The target was a DUF4255 domain-containing protein from Actinomycetes.

Target sequence: MIDDVTSTLKDVIENRSGFPAGWVEVTSLDSGTNLTVGKLHICLYAVEEHGHVRNAPLVSTPAGYERPPLGLVLSYVMTYTGEHLECQKRLARVAQVFHSTPRLGAADIDPALQPRIQQLTVRLLSPTPEERTGLWTAYGRDFRLSLYYGVETVPLPLLESAGIDRVREHRITYGEVRG

Starting minibinder sequence: DDEERRRRLLREIAREVREIADELGEPEFQEAFDEFEEALDEFNDINHPEVLRALNRFLALWNRRRRQ

All structures and binding effects described here were computed rather than measured, and may be mistaken.

The first variant was R8A+L9F+E50R. Leu9, in the binder's first helix, lay against the target's Glu48, while Arg8 and Glu50 had no lasting contact. The combination was expected to help and became the running best. Phe9 spread across the target's Val47, Glu48, Glu49, Leu70 and Leu72. Its broad ring probably covered this partly nonpolar patch better, although the three mutations were not tested separately.

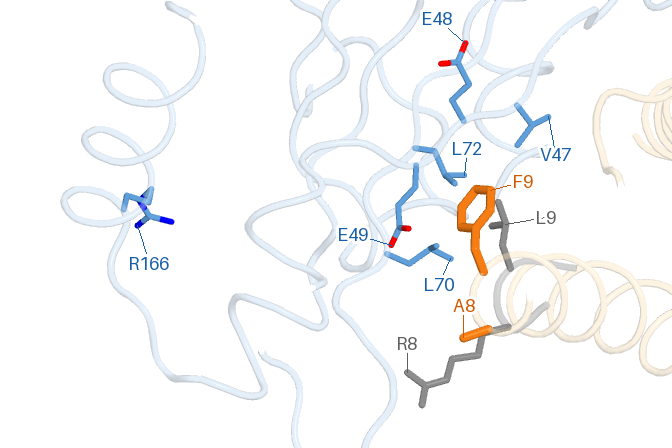
L9F and R8A near the target's Val47, Glu48, Glu49, Leu70 and Leu72, with old side chains gray, new ones orange and target residues blue. Throughout, dashed lines are the polar contacts of just the one model drawn; the description keeps to bonds found in a majority of the models.

E12D+L55V+L59A shortened three side chains. Glu12 had touched the target's Leu70, while in the third helix Leu55 met the target's Leu44, and Leu59 its Ile2, Asp3 and Leu44. This was expected to hurt badly, and no reliable binding arrangement emerged. Trimming both leucines may have hollowed out a hydrophobic contact.

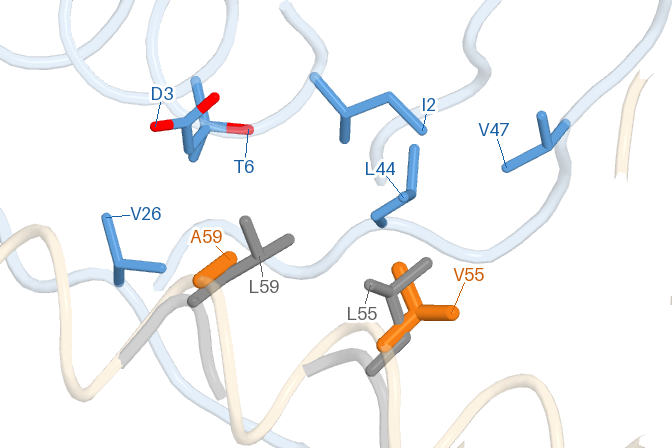
L59A and L55V laid onto the earlier design's pose, near the target's Ile2, Asp3 and Leu44.

N63I replaced a third-helix asparagine that hydrogen-bonded to the target's Ser7 and Lys10 and touched its Val26. No real change in binding was expected, and the running best stood. Ile63 rested against the target's Thr6, Ser7, Lys10 and Val26, but binder Arg66 lost its salt bridge to Asp11. Nonpolar packing perhaps just offset the lost polar contacts.

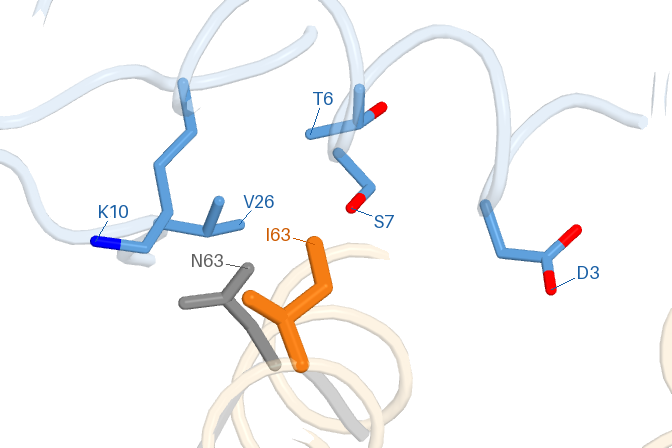
N63I beside the target's Thr6, Ser7, Lys10 and Val26.

N63V put a smaller branched residue in place of the same hydrogen-bonding asparagine. This mutation was expected to help, and it was carried forward. Val63 touched the target's Lys10 and Val26, while binder Asn56 gained contact with Cys43 and binder Arg57 paired with Asp30. Valine, one carbon short of isoleucine, may have let the helix settle more comfortably.

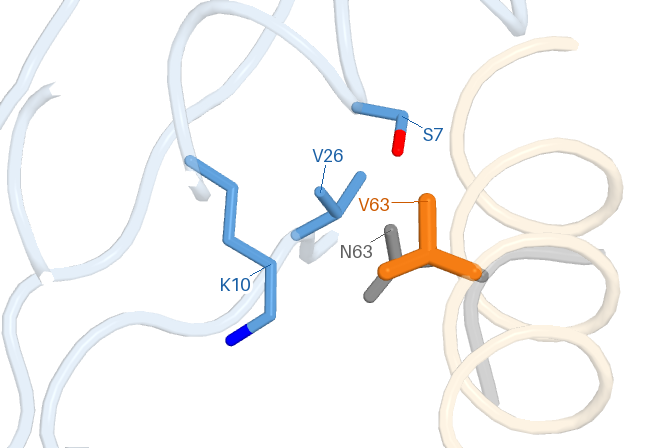
N63V beside the target's Ser7, Lys10 and Val26.

In I20A+E28A+L61A, only Ile20 had a steady target partner, Asp3. Expected to help, the three alanines joined the running best. Ala20 hardly reached Asp3, but binder Ile13 now met the target's Leu72, and binder Glu16 and Arg66 formed salt bridges with its Arg116 and Asp4. Removing a bulky nonpolar group from beside a carboxylate may have contributed, as may alanine's preference for helices.

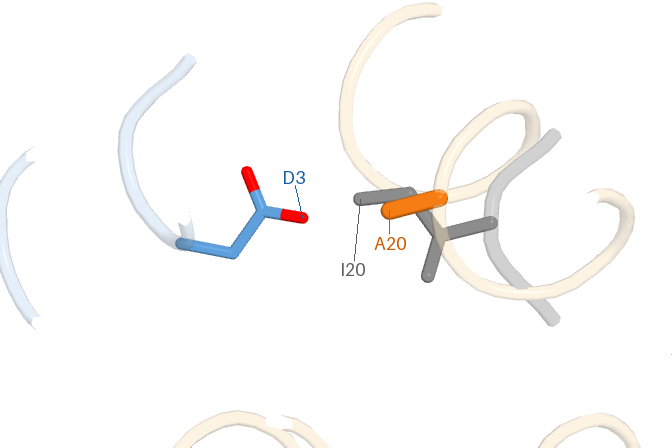
I20A beside the target's Asp3.

The next variant was A20N+N47A+N56Q+R67Q. Binder Asn47, in a loop, and Asn56, in the third helix, hydrogen-bonded to the backbone of the target's strand at Val47 and Leu44, respectively. Arg67 paired with the target's Asp11, and Ala20 grazed its Asp3. The set was expected to hurt severely, and it yielded no dependable model of the complex. Backbone hydrogen bonds demand precise geometry, so removing one amide and lengthening the other was a plausible cause.

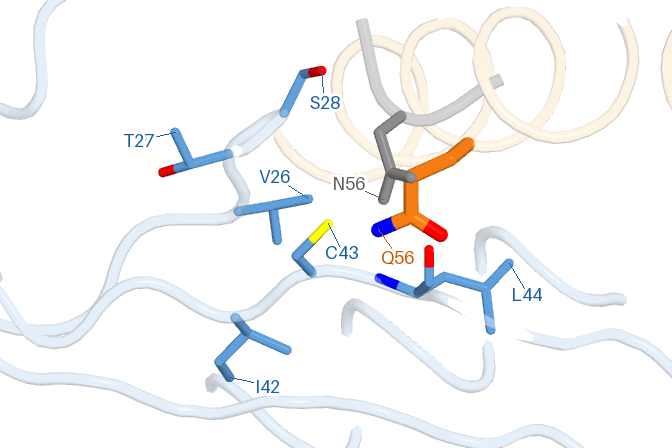
N56Q laid onto the earlier design's pose, near the target's Ser28, Cys43 and Leu44.

R53P replaced a third-helix arginine lying against the target's Asp30. The proline was expected to hurt and was not kept. It only brushed the target's Ser28, Asp30 and Tyr139, and binder Leu52 took over the Leu44 contact from Leu55. Lacking a backbone NH, proline probably distorted the helix.

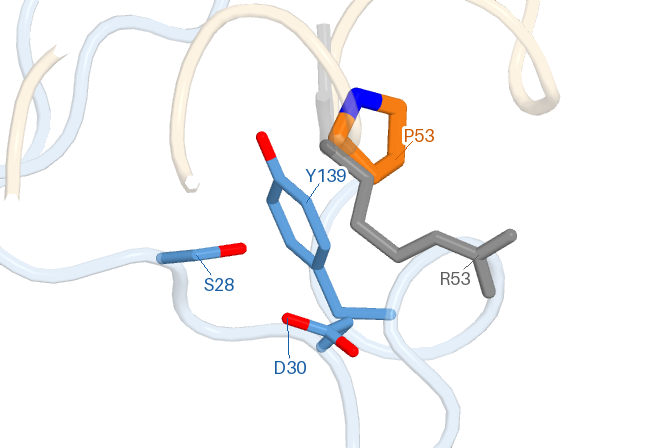
R53P near the target's Ser28, Asp30 and Tyr139.

F9L+V63N+R67S restored two starting residues and shortened a third. Phe9 had covered the target's Glu48, Glu49, Leu70 and Leu72, Val63 its Ser7, Lys10 and Val26, and Arg67 had paired with its Asp11. Together the mutations were expected to hurt. Leu9 reached only Glu49 and Leu70, Asn63 hydrogen-bonded to Ser7, and Ser67 scarcely met Lys10. The result again suggested that nonpolar packing mattered more here than an extra hydrogen bond.

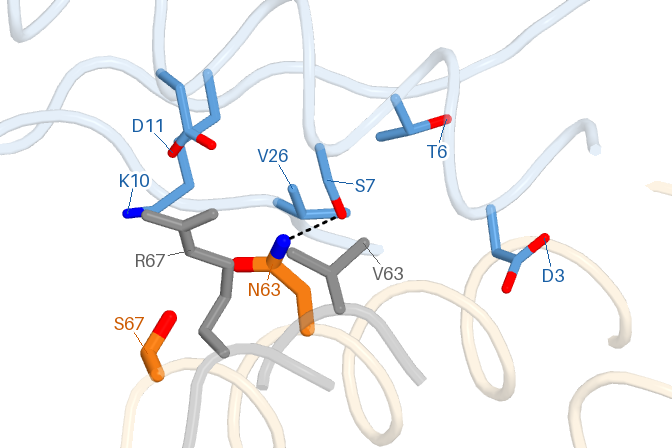
V63N and R67S near the target's Ser7, Lys10, Asp11 and Val26.

I13F+E16R+L55Y enlarged three interface residues. Ile13 had contacted the target's Ile2, Leu70 and Leu72, and Leu55 its Leu44. Glu16 had bonded to the target's Met1 backbone and Arg116. This variant was expected to hurt a great deal. Phe13 kept only Ile2, Arg16 touched Met1 and Leu70 without either polar bond, and Tyr55 met Ile2 and Leu44. Crowding by the rings and the reversed charge near Arg116 were both possible causes.

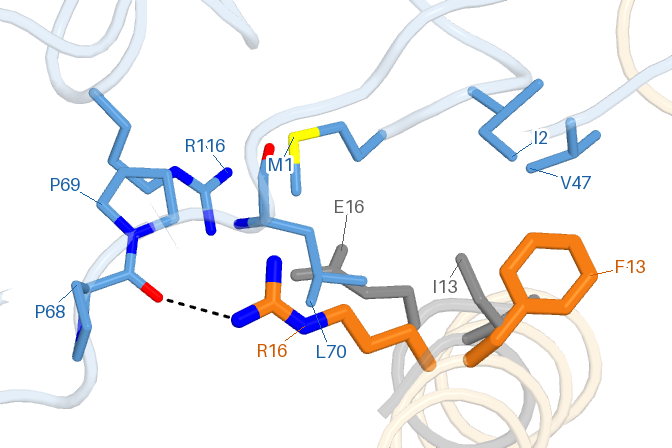
E16R and I13F near the target's Met1, Ile2, Leu70 and Arg116.

A20N+R53E+V63H altered the binder's slight contact with the target's Asp3, its contact with Asp30, and its packing against Ser7, Lys10 and Val26, respectively. Here too the mutations were expected to hurt greatly. Asn20 and His63 both hydrogen-bonded to Asp3, but His63 lost Lys10, and Glu53 sat against Asp30. The new bonds presumably could not make up for neighboring negative charges and a bulky polar ring at a site that favored valine.

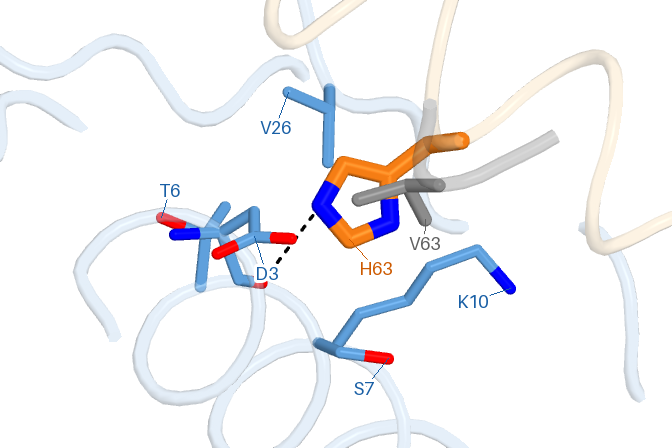
V63H beside the target's Asp3, Thr6, Ser7, Lys10 and Val26.

F29A removed a second-helix ring that had no persistent target contact. It was expected to help and entered the running best. Ala29 also stayed clear of the target, while binder Leu59 regained contact with Leu44 and binder Arg66 lost Asp4. The binder's helices may have repacked, but the contacts offered no clear explanation.

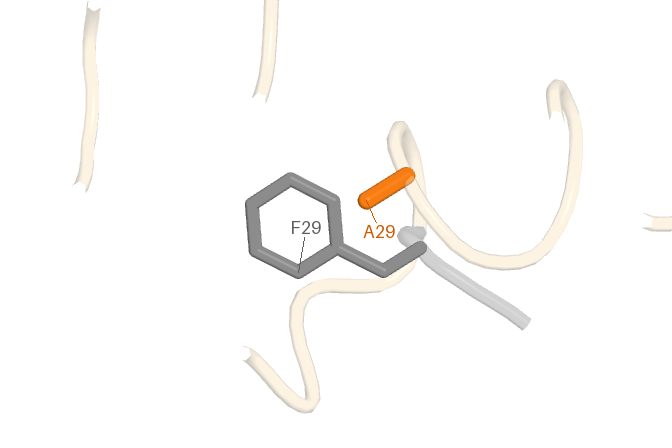
F29A, with no target residue close enough to be drawn.

L52I exchanged a third-helix leucine, resting on the target's Tyr45, for its isomer. The swap was expected to hurt sharply. Ile52 still touched Tyr45, though binder Arg5 lost its salt bridge to the target's Glu49. These contacts hardly accounted for so large an effect; branching next to the backbone may have fitted poorly.

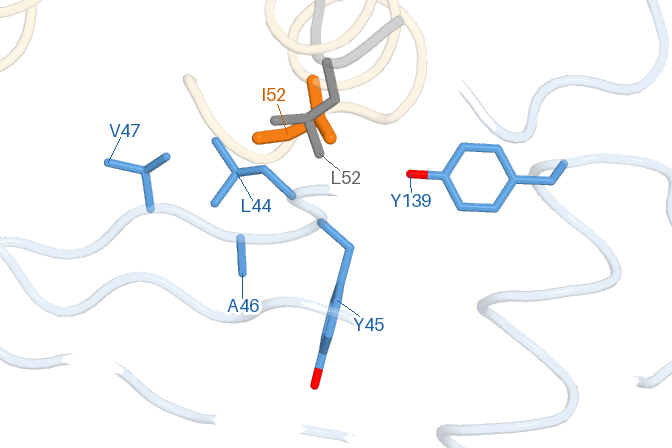
L52I beside the target's Leu44, Tyr45, Ala46 and Val47.

R57D reversed the charge of a third-helix residue paired with the target's Asp30. Binding was expected to stay about the same, and Arg57 was retained. Asp57 merely skimmed the target's Ser28. The lost salt bridge had probably been worth little, as is common for pairs exposed to water.

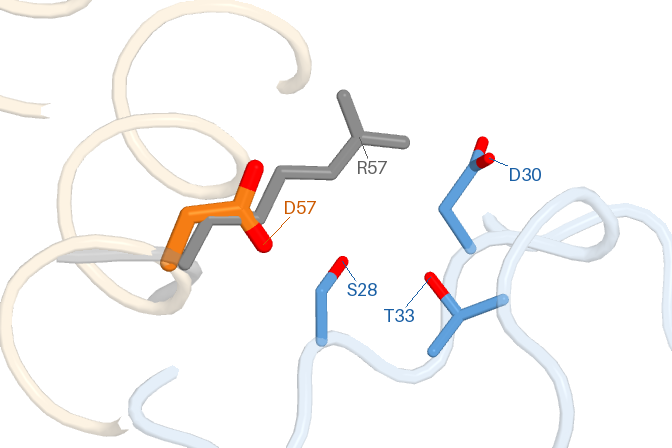
R57D near the target's Ser28 and Asp30.

In A14V+N44G+R66K+R67N, Ala14 and the loop residue Asn44 had no steady target partners. Arg66 by then only grazed the target's Asp110 and Ala112, and Arg67 lay against its like-charged Lys10. The four mutations were expected to help and were carried forward. Lys66 lightly touched Asp110, and Asn67 Lys10 and Asp11. Relief of repulsion at Lys10 was one possible reason, though changes within the binder could also have mattered.

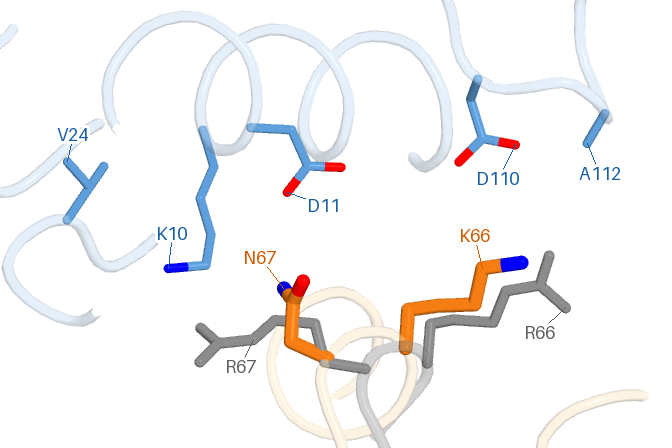
R67N and R66K near the target's Lys10, Asp11 and Asp110.

F9W+E12K+A20R+L52H changed the ring covering the target's Glu48, Glu49, Leu70 and Leu72, along with the residues beside its Leu70, Asp3 and Tyr45, respectively. The variant was expected to hurt. Trp9 added Val47, Lys12 kept Leu70, Arg20 paired with Asp3 and Asp4, and His52 hydrogen-bonded to the Tyr45 backbone. However, binder Ile13 lost the target's Ile2, and binder Glu16 its bond to Met1, suggesting that the larger side chains had displaced the first helix.

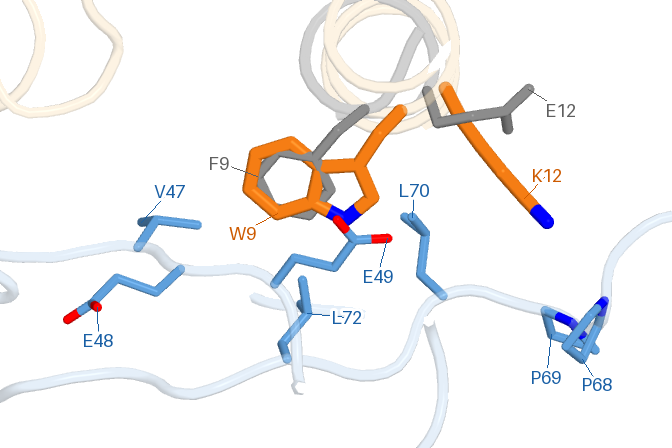
F9W and E12K near the target's Val47, Glu48, Glu49, Leu70 and Leu72.

V17A trimmed a first-helix residue with no regular target contact. This was expected to hurt, so valine stayed. Ala17 made no steady contact either, and binder Ile13 slipped off the target's Leu70. Val17 may have supported the helix from within the binder.

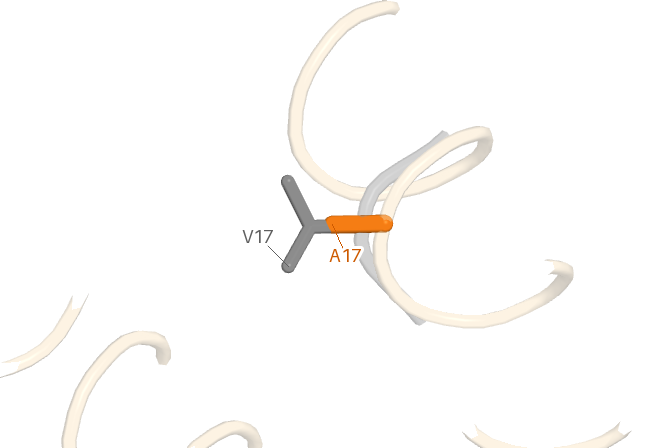
V17A, with no target residue close enough to be drawn.

Of the residues changed in R6K+F43Y+V51T+W62Y, only Trp62 steadily touched the target, at Asp3. The set was expected neither to help nor to hurt appreciably, and it was not adopted. Tyr62 kept Asp3 and hydrogen-bonded to the target's Asp4, while binder Arg53 and Lys66 formed salt bridges with Asp30 and Asp4. These polar gains may have done little more than replace bonds to water.

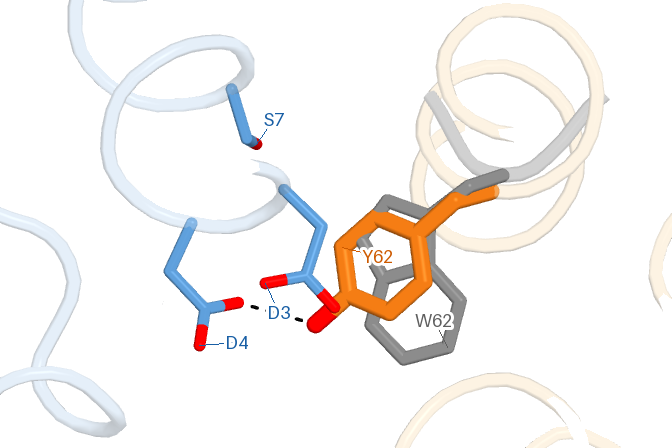
W62Y beside the target's Asp3, Asp4 and Ser7.

The best design overall carried R8A+L9F+A14V+I20A+E28A+F29A+N44G+E50R+L61A+N63V+R66K+R67N. It was predicted to bind far better than the starting design, with a confidently modelled interface.

Final sequence: DDEERRRAFLREIVREVREAADELGEPAAQEAFDEFEEALDEFGDINHPRVLRALNRFLAAWVRRKNQ

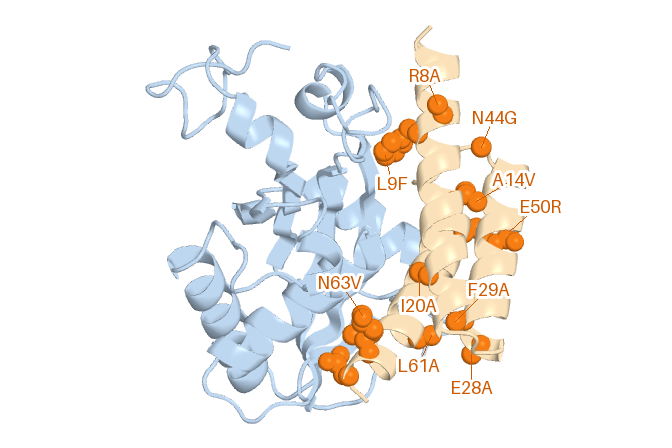
The final complex, with the target pale blue, the binder pale orange and side chains that differ from the start as orange spheres.

The predictions favored a binder with closely fitted nonpolar side chains: Phe9 and Ile13 over the target's Leu70 and Leu72, Leu52 on its Tyr45, Leu55 and Leu59 on its Leu44, and a compact Val63 between its Lys10 and Val26. They also favored keeping binder Asn47 and Asn56 bonded to the target's strand backbone, and an acidic residue at position 16 facing the target's Met1 and Arg116. Of these preferences, only those at 52 and 63 rested on single mutations. Within the binder, alanine was preferred at 29 and valine at 17.

The predictions argued against isoleucine at 52 and proline at 53 and, less directly, against shrinking Leu55 and Leu59, crowding positions 13 and 55 with rings, or placing like charges opposite the target's Asp30, Lys10 and Arg116. Extra hydrogen bonds and peripheral salt bridges did not reliably improve predicted binding.